# Side-chain swaps in a nanobody against a Listeria RNA-binding protein

The target was an RNA-binding protein from Listeria: MIKVKSIHWLDEDAREADVVLTDGEYNVVCFSHPCEFTLNGVYNEIIYCFDPFDIFKLNQAEYSMEKPNDNQELSILKGKLIDVTDSIIQIGEFRIDISEGDISQDIHEGDFVELKVHRIDTE

The starting design was a 117-residue nanobody: EVQLVESGGGLVQPGGSLTLSCAASGFTFTIYLMAWYRQAPGKKRELVAYITVGRNTYYMKSVKGRFTISRDNAKNSVYLQMNSLRAEDTAVYYCAARATGRRSAYWGQGTLVTVSS

This is the structural model for those sequences.
Amino acid sequence: MIKVKSIHWLDEDAREADVVLTDGEYNVVCFSHPCEFTLNGVYNEIIYCFDPFDIFKLNQAEYSMEKPNDNQELSILKGKLIDVTDSIIQIGEFRIDISEGDISQDIHEGDFVELKVHRIDTE
Amino acid sequence: EVQLVESGGGLVQPGGSLTLSCAASGFTFTIYLMAWYRQAPGKKRELVAYITVGRNTYYMKSVKGRFTISRDNAKNSVYLQMNSLRAEDTAVYYCAARATGRRSAYWGQGTLVTVSS
């Protein structure tokens, strides 16, 4: 079950916020507009990578969500491609749309991928 | 019907400047992130800059410091001021409107910018 762990307003009048979503194992910072989430609210939707890049196939099964120590604005994601048609990867309970990225034709359903992204959006 | 109409493209010498404009209609402009993309011949379309509803901006590395995106919500318009133009900036520039979480965007038809001596 994914829940809203925290909300940081970027512009409250514009209803723009960074929200932290958690499934208990992974935490992800997502941009939300209009943000109508409440603390501890349940999140039931896909999250969306905005302009993801450096997408490539992994040689082994790996799951992670990491921010490099020297670049906290960058996210490096590793997960399983569960829907090749809609370009959805799974990490924990998160379903993540990477369709804006350049996905090689040799990547198939069930493959594991790594990608980089600066911004992930809520529904 | 949604429309995004770009204008202001043209031929300019290196080091010159252009202002691109995008006029929007047929949707609630004030709730959309507005972006400029560009596509050079034989290359994939790339994000150049965006401006959020809250006026936070992003610029691709090669244009940061040279290009400025702005929006005028009263005129339903977004602008790209391009200074210190280089040959590598030659492309068709597209205006796009995006809401968070949407997989698709509204797109304009594009305006050609040619930077040539």

All structures and outcomes here were computed, and no affinity was measured. Numbering runs sequentially along each chain, without an antibody scheme.

The binder's CDR2 loop hydrogen-bonded to target Glu16 through Thr52, Asn56 and the backbone of Val53 and Gly54. Its Leu47, Tyr50 and Arg98 gathered around target Phe50, while Thr100 in CDR3 rested against target Phe31 and Asp121. Binder Lys44, Arg98 and Arg103 formed salt bridges with target Asp102, Glu100 and Asp97, respectively.

Each variant was built from and compared with the best design so far, called the reference. Swapped residues always belong to the binder.

1. Glutamate went in place of Leu33, a CDR1 residue that only grazed target Arg119. The predicted gain was large, and this variant became the reference. Glu33 formed a salt bridge with that arginine, suggesting that a complementary charge suited the spot better than a hydrocarbon.

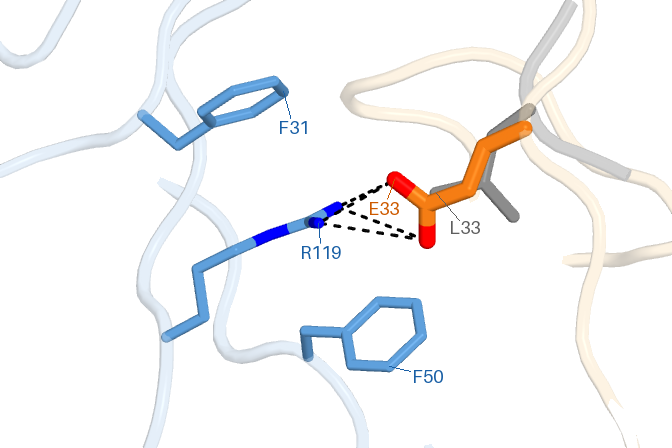
Glutamate in place of Leu33 near target Phe31, Phe50 and Arg119, with the old side chain gray, the new one orange and target residues blue. Only one of the repeated predictions is pictured each time, with dashes for its possible hydrogen bonds; the text follows the consensus of the predictions, so the two can differ.

2. Proline went in place of Thr52, and glutamate in place of Gly101. The threonine had hydrogen-bonded to target Glu16 and touched target Phe31, while the glycine had made only glancing contacts. The calculation strongly disfavored the pair. Proline, lacking a hydroxyl, lost the hydrogen bond, and binder Thr100 lost its packing. Either swap could have been responsible.

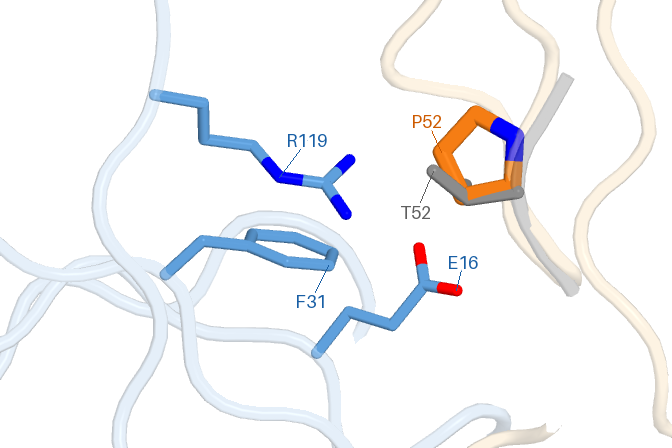
Proline in place of Thr52, with target Glu16, Phe31 and Arg119.

3. This variant had glutamine in place of Glu33, the partner of target Arg119, and histidine in place of Thr52, the partner of target Glu16. It was far less likely to bind, by the model. Neutral glutamine reduced the salt bridge to a hydrogen bond, and histidine touched Glu16 without bonding to it. Both changes plausibly contributed.

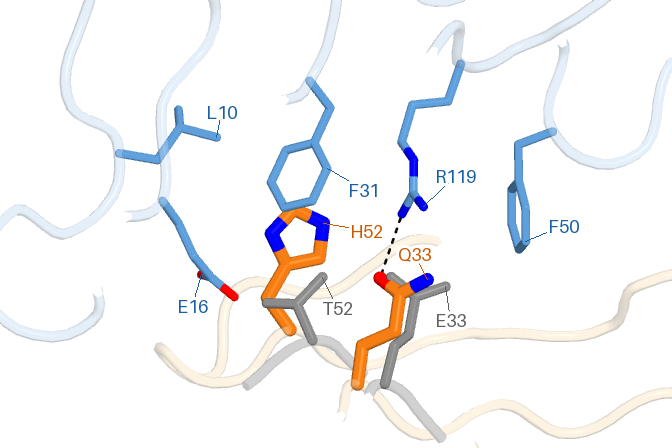
Glutamine in place of Glu33 and histidine in place of Thr52, with target Glu16, Phe31 and Arg119.

4. Histidine went in place of Arg98, which had paired with target Glu100, and lysine in place of Arg103, which had bridged target Asp86 and Asp97. The result was a predicted loss. His98 still leaned on target Phe50, but the salt bridges at both positions disappeared. Lysine kept the positive charge, so arginine's reach and broad tip may have mattered.

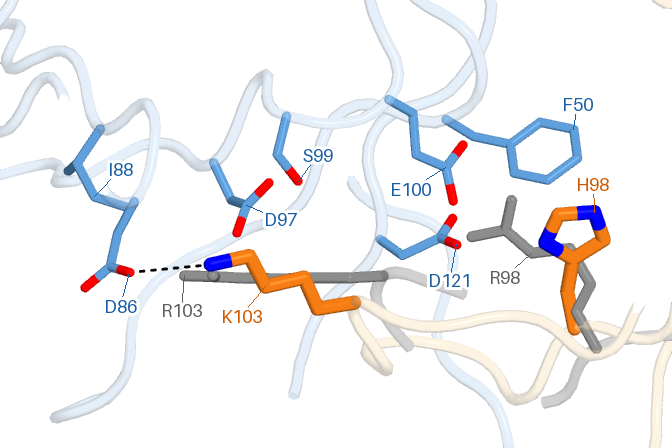
Histidine in place of Arg98 and lysine in place of Arg103, with target Phe50, Asp86, Asp97 and Glu100.

5. Arginine went in place of Gly54, whose backbone had bonded to target Glu16, and glutamine in place of Thr100, which had lain against target Phe31 and Asp121. The modelled interface deteriorated sharply. The binder could not be placed reliably, so its contacts offered no explanation.

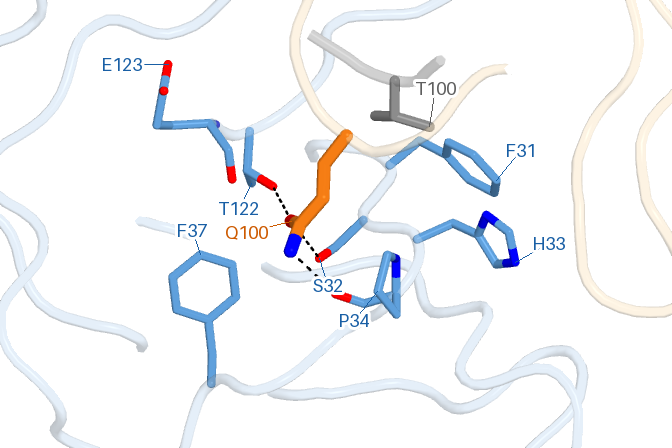
Glutamine in place of Thr100, with target Phe31, Ser32 and His33.

6. Valine in place of Thr52 came with tyrosine in place of Arg103. The old residues had bonded to target Glu16 and to target Asp86 and Asp97, respectively. The swaps were expected to hurt considerably. Valine, shaped like threonine but without its hydroxyl, kept only the packing, and tyrosine found no stable partner. The missing polar bonds were the likely cost.

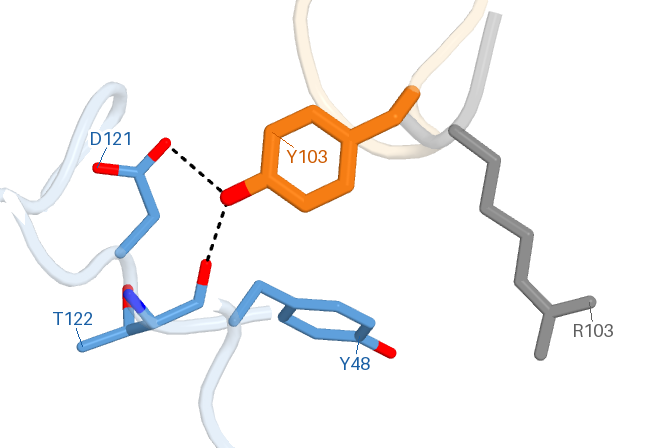
Tyrosine in place of Arg103 near target Tyr48, Asp121 and Thr122, with the old binder laid onto the new pose.

7. Arginine went in place of Tyr58, a CDR2 neighbor of target His118, and serine in place of Thr100, beside target Phe31 and Asp121. The calculation disfavored this variant. Arg58 gained a salt bridge to target Glu73 and a hydrogen bond to His118, but the smaller serine hardly reached the target, and binder Arg98 sat close to target Arg119. Lost packing and charge repulsion may have outweighed the new bonds.

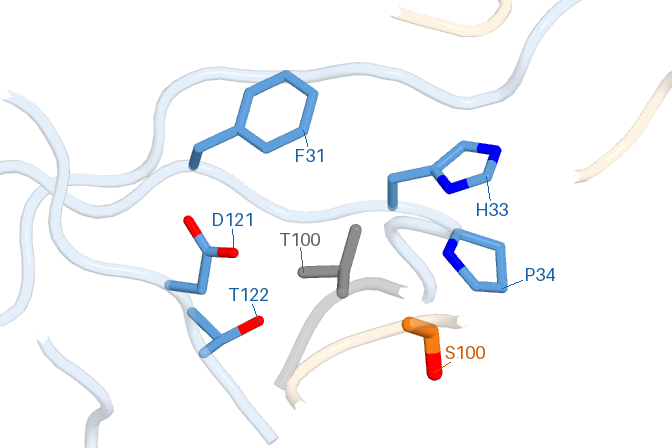
Serine in place of Thr100, with target Phe31, His33, Pro34 and Asp121.

8. Leucine went in place of Tyr50, whose ring had lain against target Phe50 and Arg119. The predicted loss was large. Leucine kept only the phenylalanine contact, and binder Tyr58 came away from target His118. A broad aromatic side chain seemed necessary to span this patch.

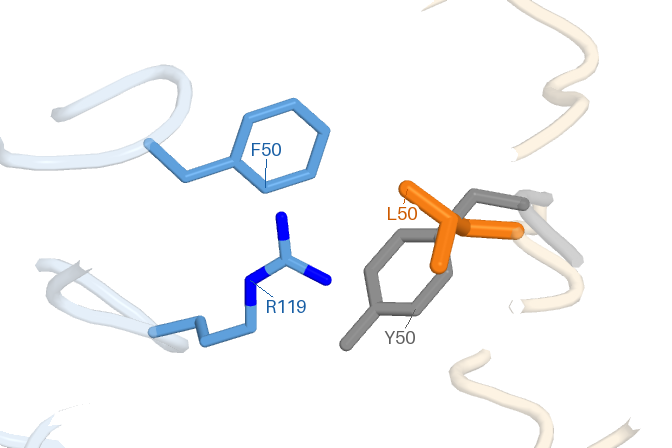
Leucine in place of Tyr50, with target Phe50 and Arg119.

9. This variant put asparagine in place of Thr52 and leucine in place of Arg98, the respective partners of target Glu16 and Glu100. By the model, it was much less likely to bind. Both positions kept their packing but lost their bonds to the glutamates. Binder Arg103 picked up a salt bridge to target Glu100, apparently too little to compensate.

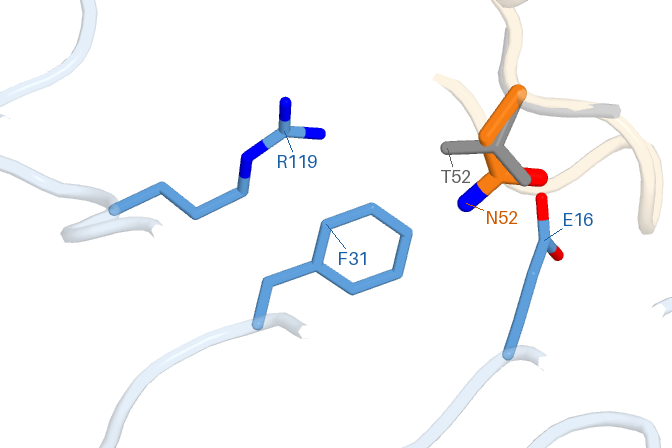
Asparagine in place of Thr52, with target Glu16, Phe31 and Arg119.

10. Phenylalanine went in place of Arg98, which had touched target Phe50 while pairing with target Glu100. The modelled interface deteriorated greatly. The new ring still met Phe50, but the salt bridge vanished and binder Thr100 lost its packing, hinting that the ring also disturbed CDR3.

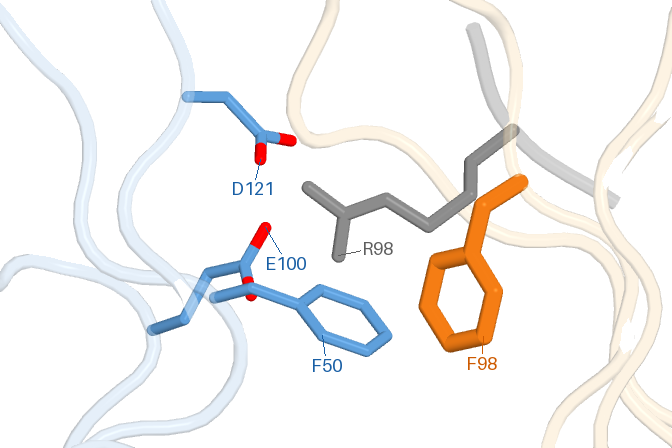
Phenylalanine in place of Arg98, with target Phe50, Glu100 and Asp121.

11. Asparagine was next in place of Arg98, at the same site by target Phe50 and Glu100. It was expected to hurt. The short, neutral side chain only brushed Phe50 and made no salt bridge. Every replacement here lost that bridge, which pointed to a need for a long, positive residue.

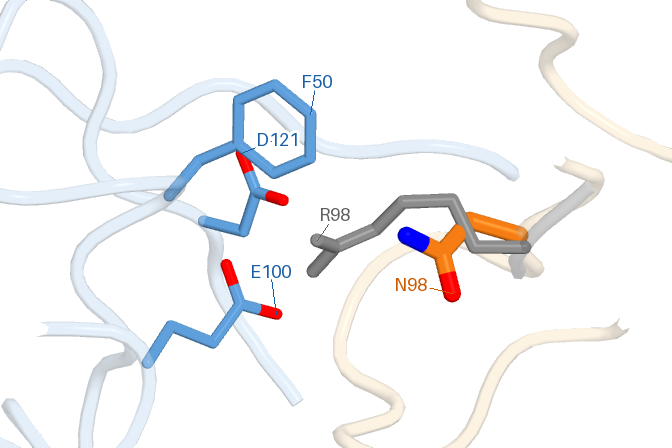
Asparagine in place of Arg98, with target Phe50, Glu100 and Asp121.

12. Arginine went in place of Asn56, which in the reference only skimmed target Leu10 and Glu16, and valine in place of Thr100, against target Phe31 and Asp121. The calculation favored the pair, which was carried into the reference. Arg56 settled against Leu10, while Val100 kept threonine's contacts and added target His33. Extra nonpolar contact at either position could explain the result.

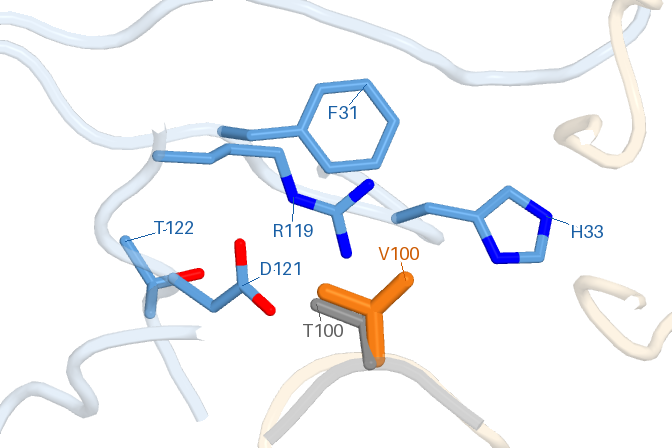
Valine in place of Thr100, with target Phe31, His33 and Asp121.

13. Tryptophan went in place of Glu33, the partner of target Arg119, and asparagine in place of Tyr58, which had rested on target His118. A large predicted loss followed. Tryptophan touched target Phe31 and Arg119 without a salt bridge, and Asn58 made no lasting contact. Binder Tyr50, Thr52 and Arg103 also lost some packing, perhaps because the bulky ring shifted the fit.

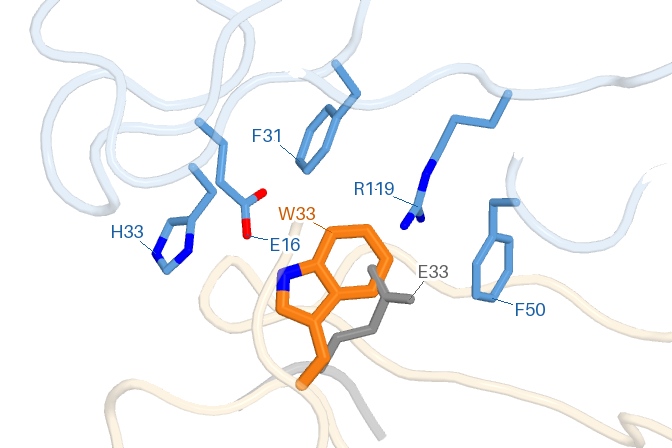
Tryptophan in place of Glu33, with target Phe31, Phe50 and Arg119.

14. Leucine went in place of Val100, which had touched target Phe31, His33 and Asp121, and lysine in place of Arg103, which had engaged target Tyr48 and Asp97. The variant was strongly disfavored by the calculation. Leucine added contact with target Ser32, but lysine again made no salt bridge, and binder Leu47 left target Asp51. The lost bridge was a plausible cause, though leucine's bulk could not be excluded.

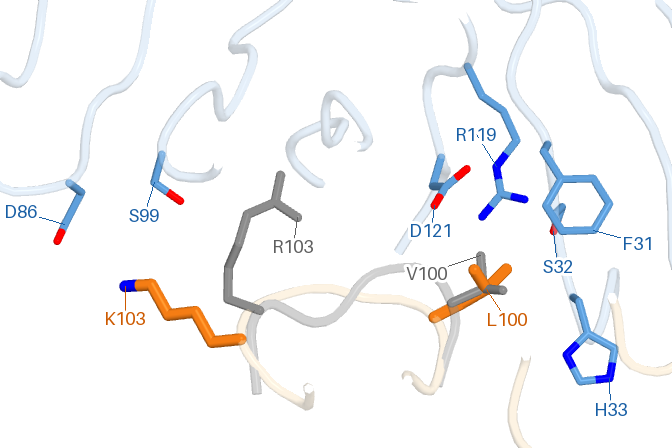
Leucine in place of Val100 and lysine in place of Arg103, with target Phe31, His33, Asp86 and Ser99.

15. Glutamate went in place of Gly101, which had brushed target Tyr48 and the target's tail from Asp121 to Glu123. The modelled interface deteriorated. Glu101 made only faint contacts, binder Val100 lost target His33, and binder Arg103 lost its bridge to target Asp97. A negative charge near the acidic tail may have displaced the loop.

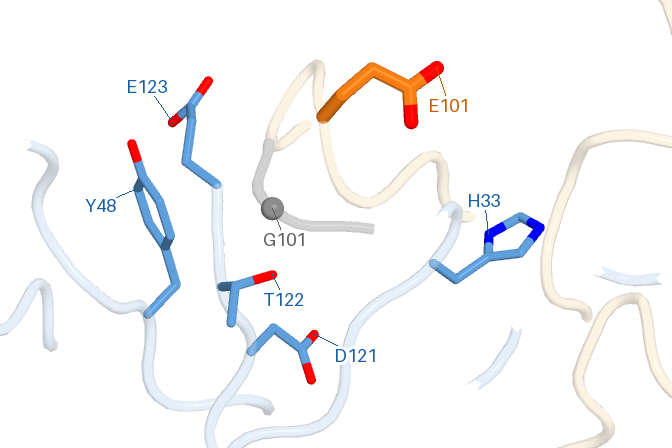
Glutamate in place of Gly101, with target His33, Asp121 and Glu123.

16. Tyrosine went in place of Thr52, which had bonded to target Glu16 beside target Phe31. The model rated this variant less likely to bind. The ring lost the hydrogen bond and contacted target Arg119, while binder Tyr50 lost its packing there and binder Glu33 sat near the like-charged Glu16. All replacements at position 52 lost the same bond, suggesting that threonine held its hydroxyl at a suitable distance.

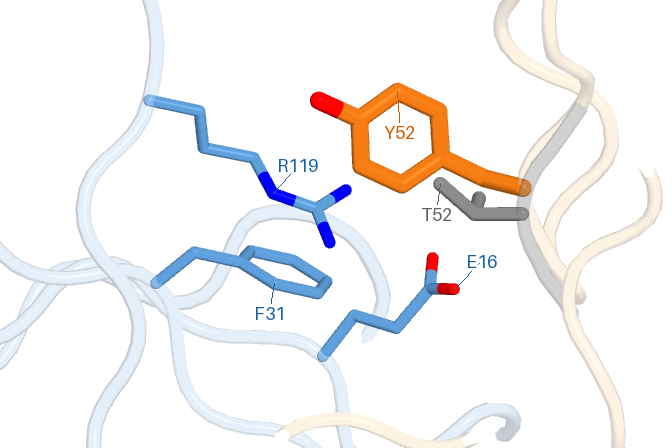
Tyrosine in place of Thr52, with target Glu16, Phe31 and Arg119.

17. Phenylalanine went in place of Tyr50, which in this reference hydrogen-bonded to target Arg119, and serine in place of Gly54, whose backbone held target Glu16. The outcome was a predicted loss. Serine added a bond to Glu16 and touched target Asp11, but binder Val53 slipped off target His33. Phenylalanine kept the ring contacts without the hydrogen bond. Either missing interaction might have mattered.

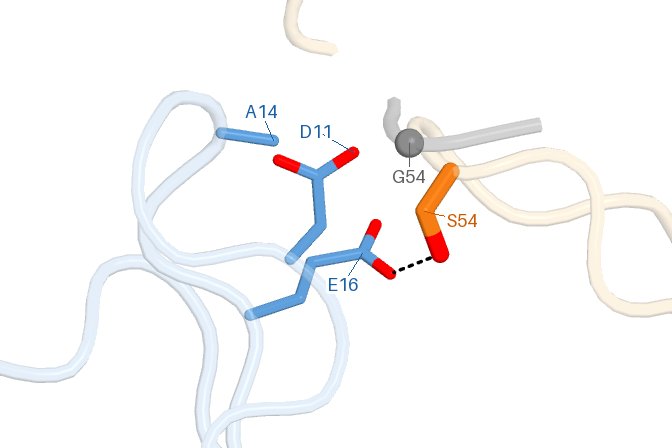
Serine in place of Gly54, with target Asp11, Ala14 and Glu16.

18. Leucine went in place of Ala99, and glycine in place of Ser104. Neither CDR3 residue had made lasting contact with the target. The modelled interface improved, and the variant became the reference. The new residues made no stable contact either, although binder Arg103 gained a hydrogen bond to the backbone of target Asp86 and lost packing against target Asp97. A change in loop shape was possible, but the contacts did not settle the cause.

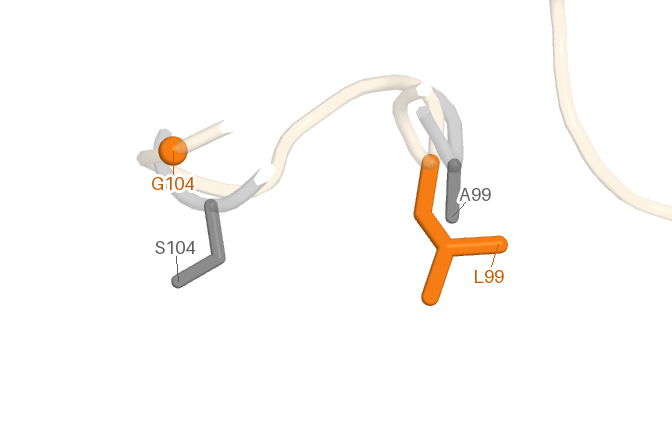
Leucine in place of Ala99 and glycine in place of Ser104, with no target residue close enough to draw.

Variant 18 was the best overall, with a confidently predicted interface, and was far more likely to bind than the start, by the model. It carried Glu33, Arg56, Leu99, Val100 and Gly104.

Its sequence was: EVQLVESGGGLVQPGGSLTLSCAASGFTFTIYEMAWYRQAPGKKRELVAYITVGRRTYYMKSVKGRFTISRDNAKNSVYLQMNSLRAEDTAVYYCAARLVGRRGAYWGQGTLVTVSS

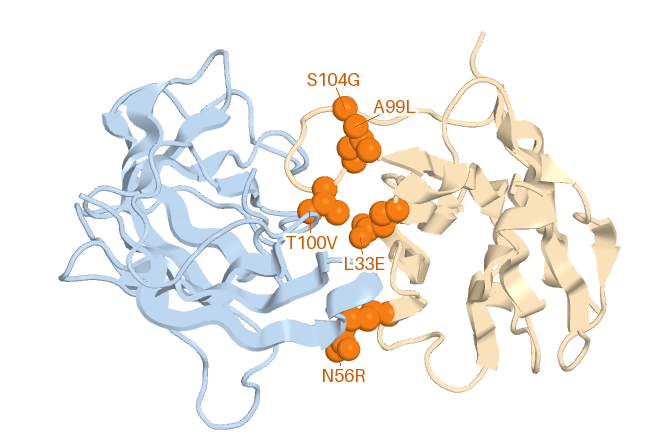
The final complex, with the target pale blue, the binder pale orange and side chains that differ from the start as orange spheres.

Against this target, the predictions favored charges matched site by site: glutamate at binder position 33 for target Arg119, arginine at 98 for target Glu100, and arginine at 103 for target Asp86 and Asp97, although 103 was never changed alone. In CDR2 they favored Tyr50 across target Phe50 and Arg119, with Thr52 and the neighboring backbone holding target Glu16. Valine at 100 appeared to suit the patch by target Phe31 and His33, but it shared its predicted gain with Arg56, just as Leu99 and Gly104 shared theirs.

The calculation disfavored giving up those salt bridges or the Thr52 hydrogen bond for packing alone, removing the ring at binder position 50, and putting an acid at binder position 101 beside the target's acidic tail.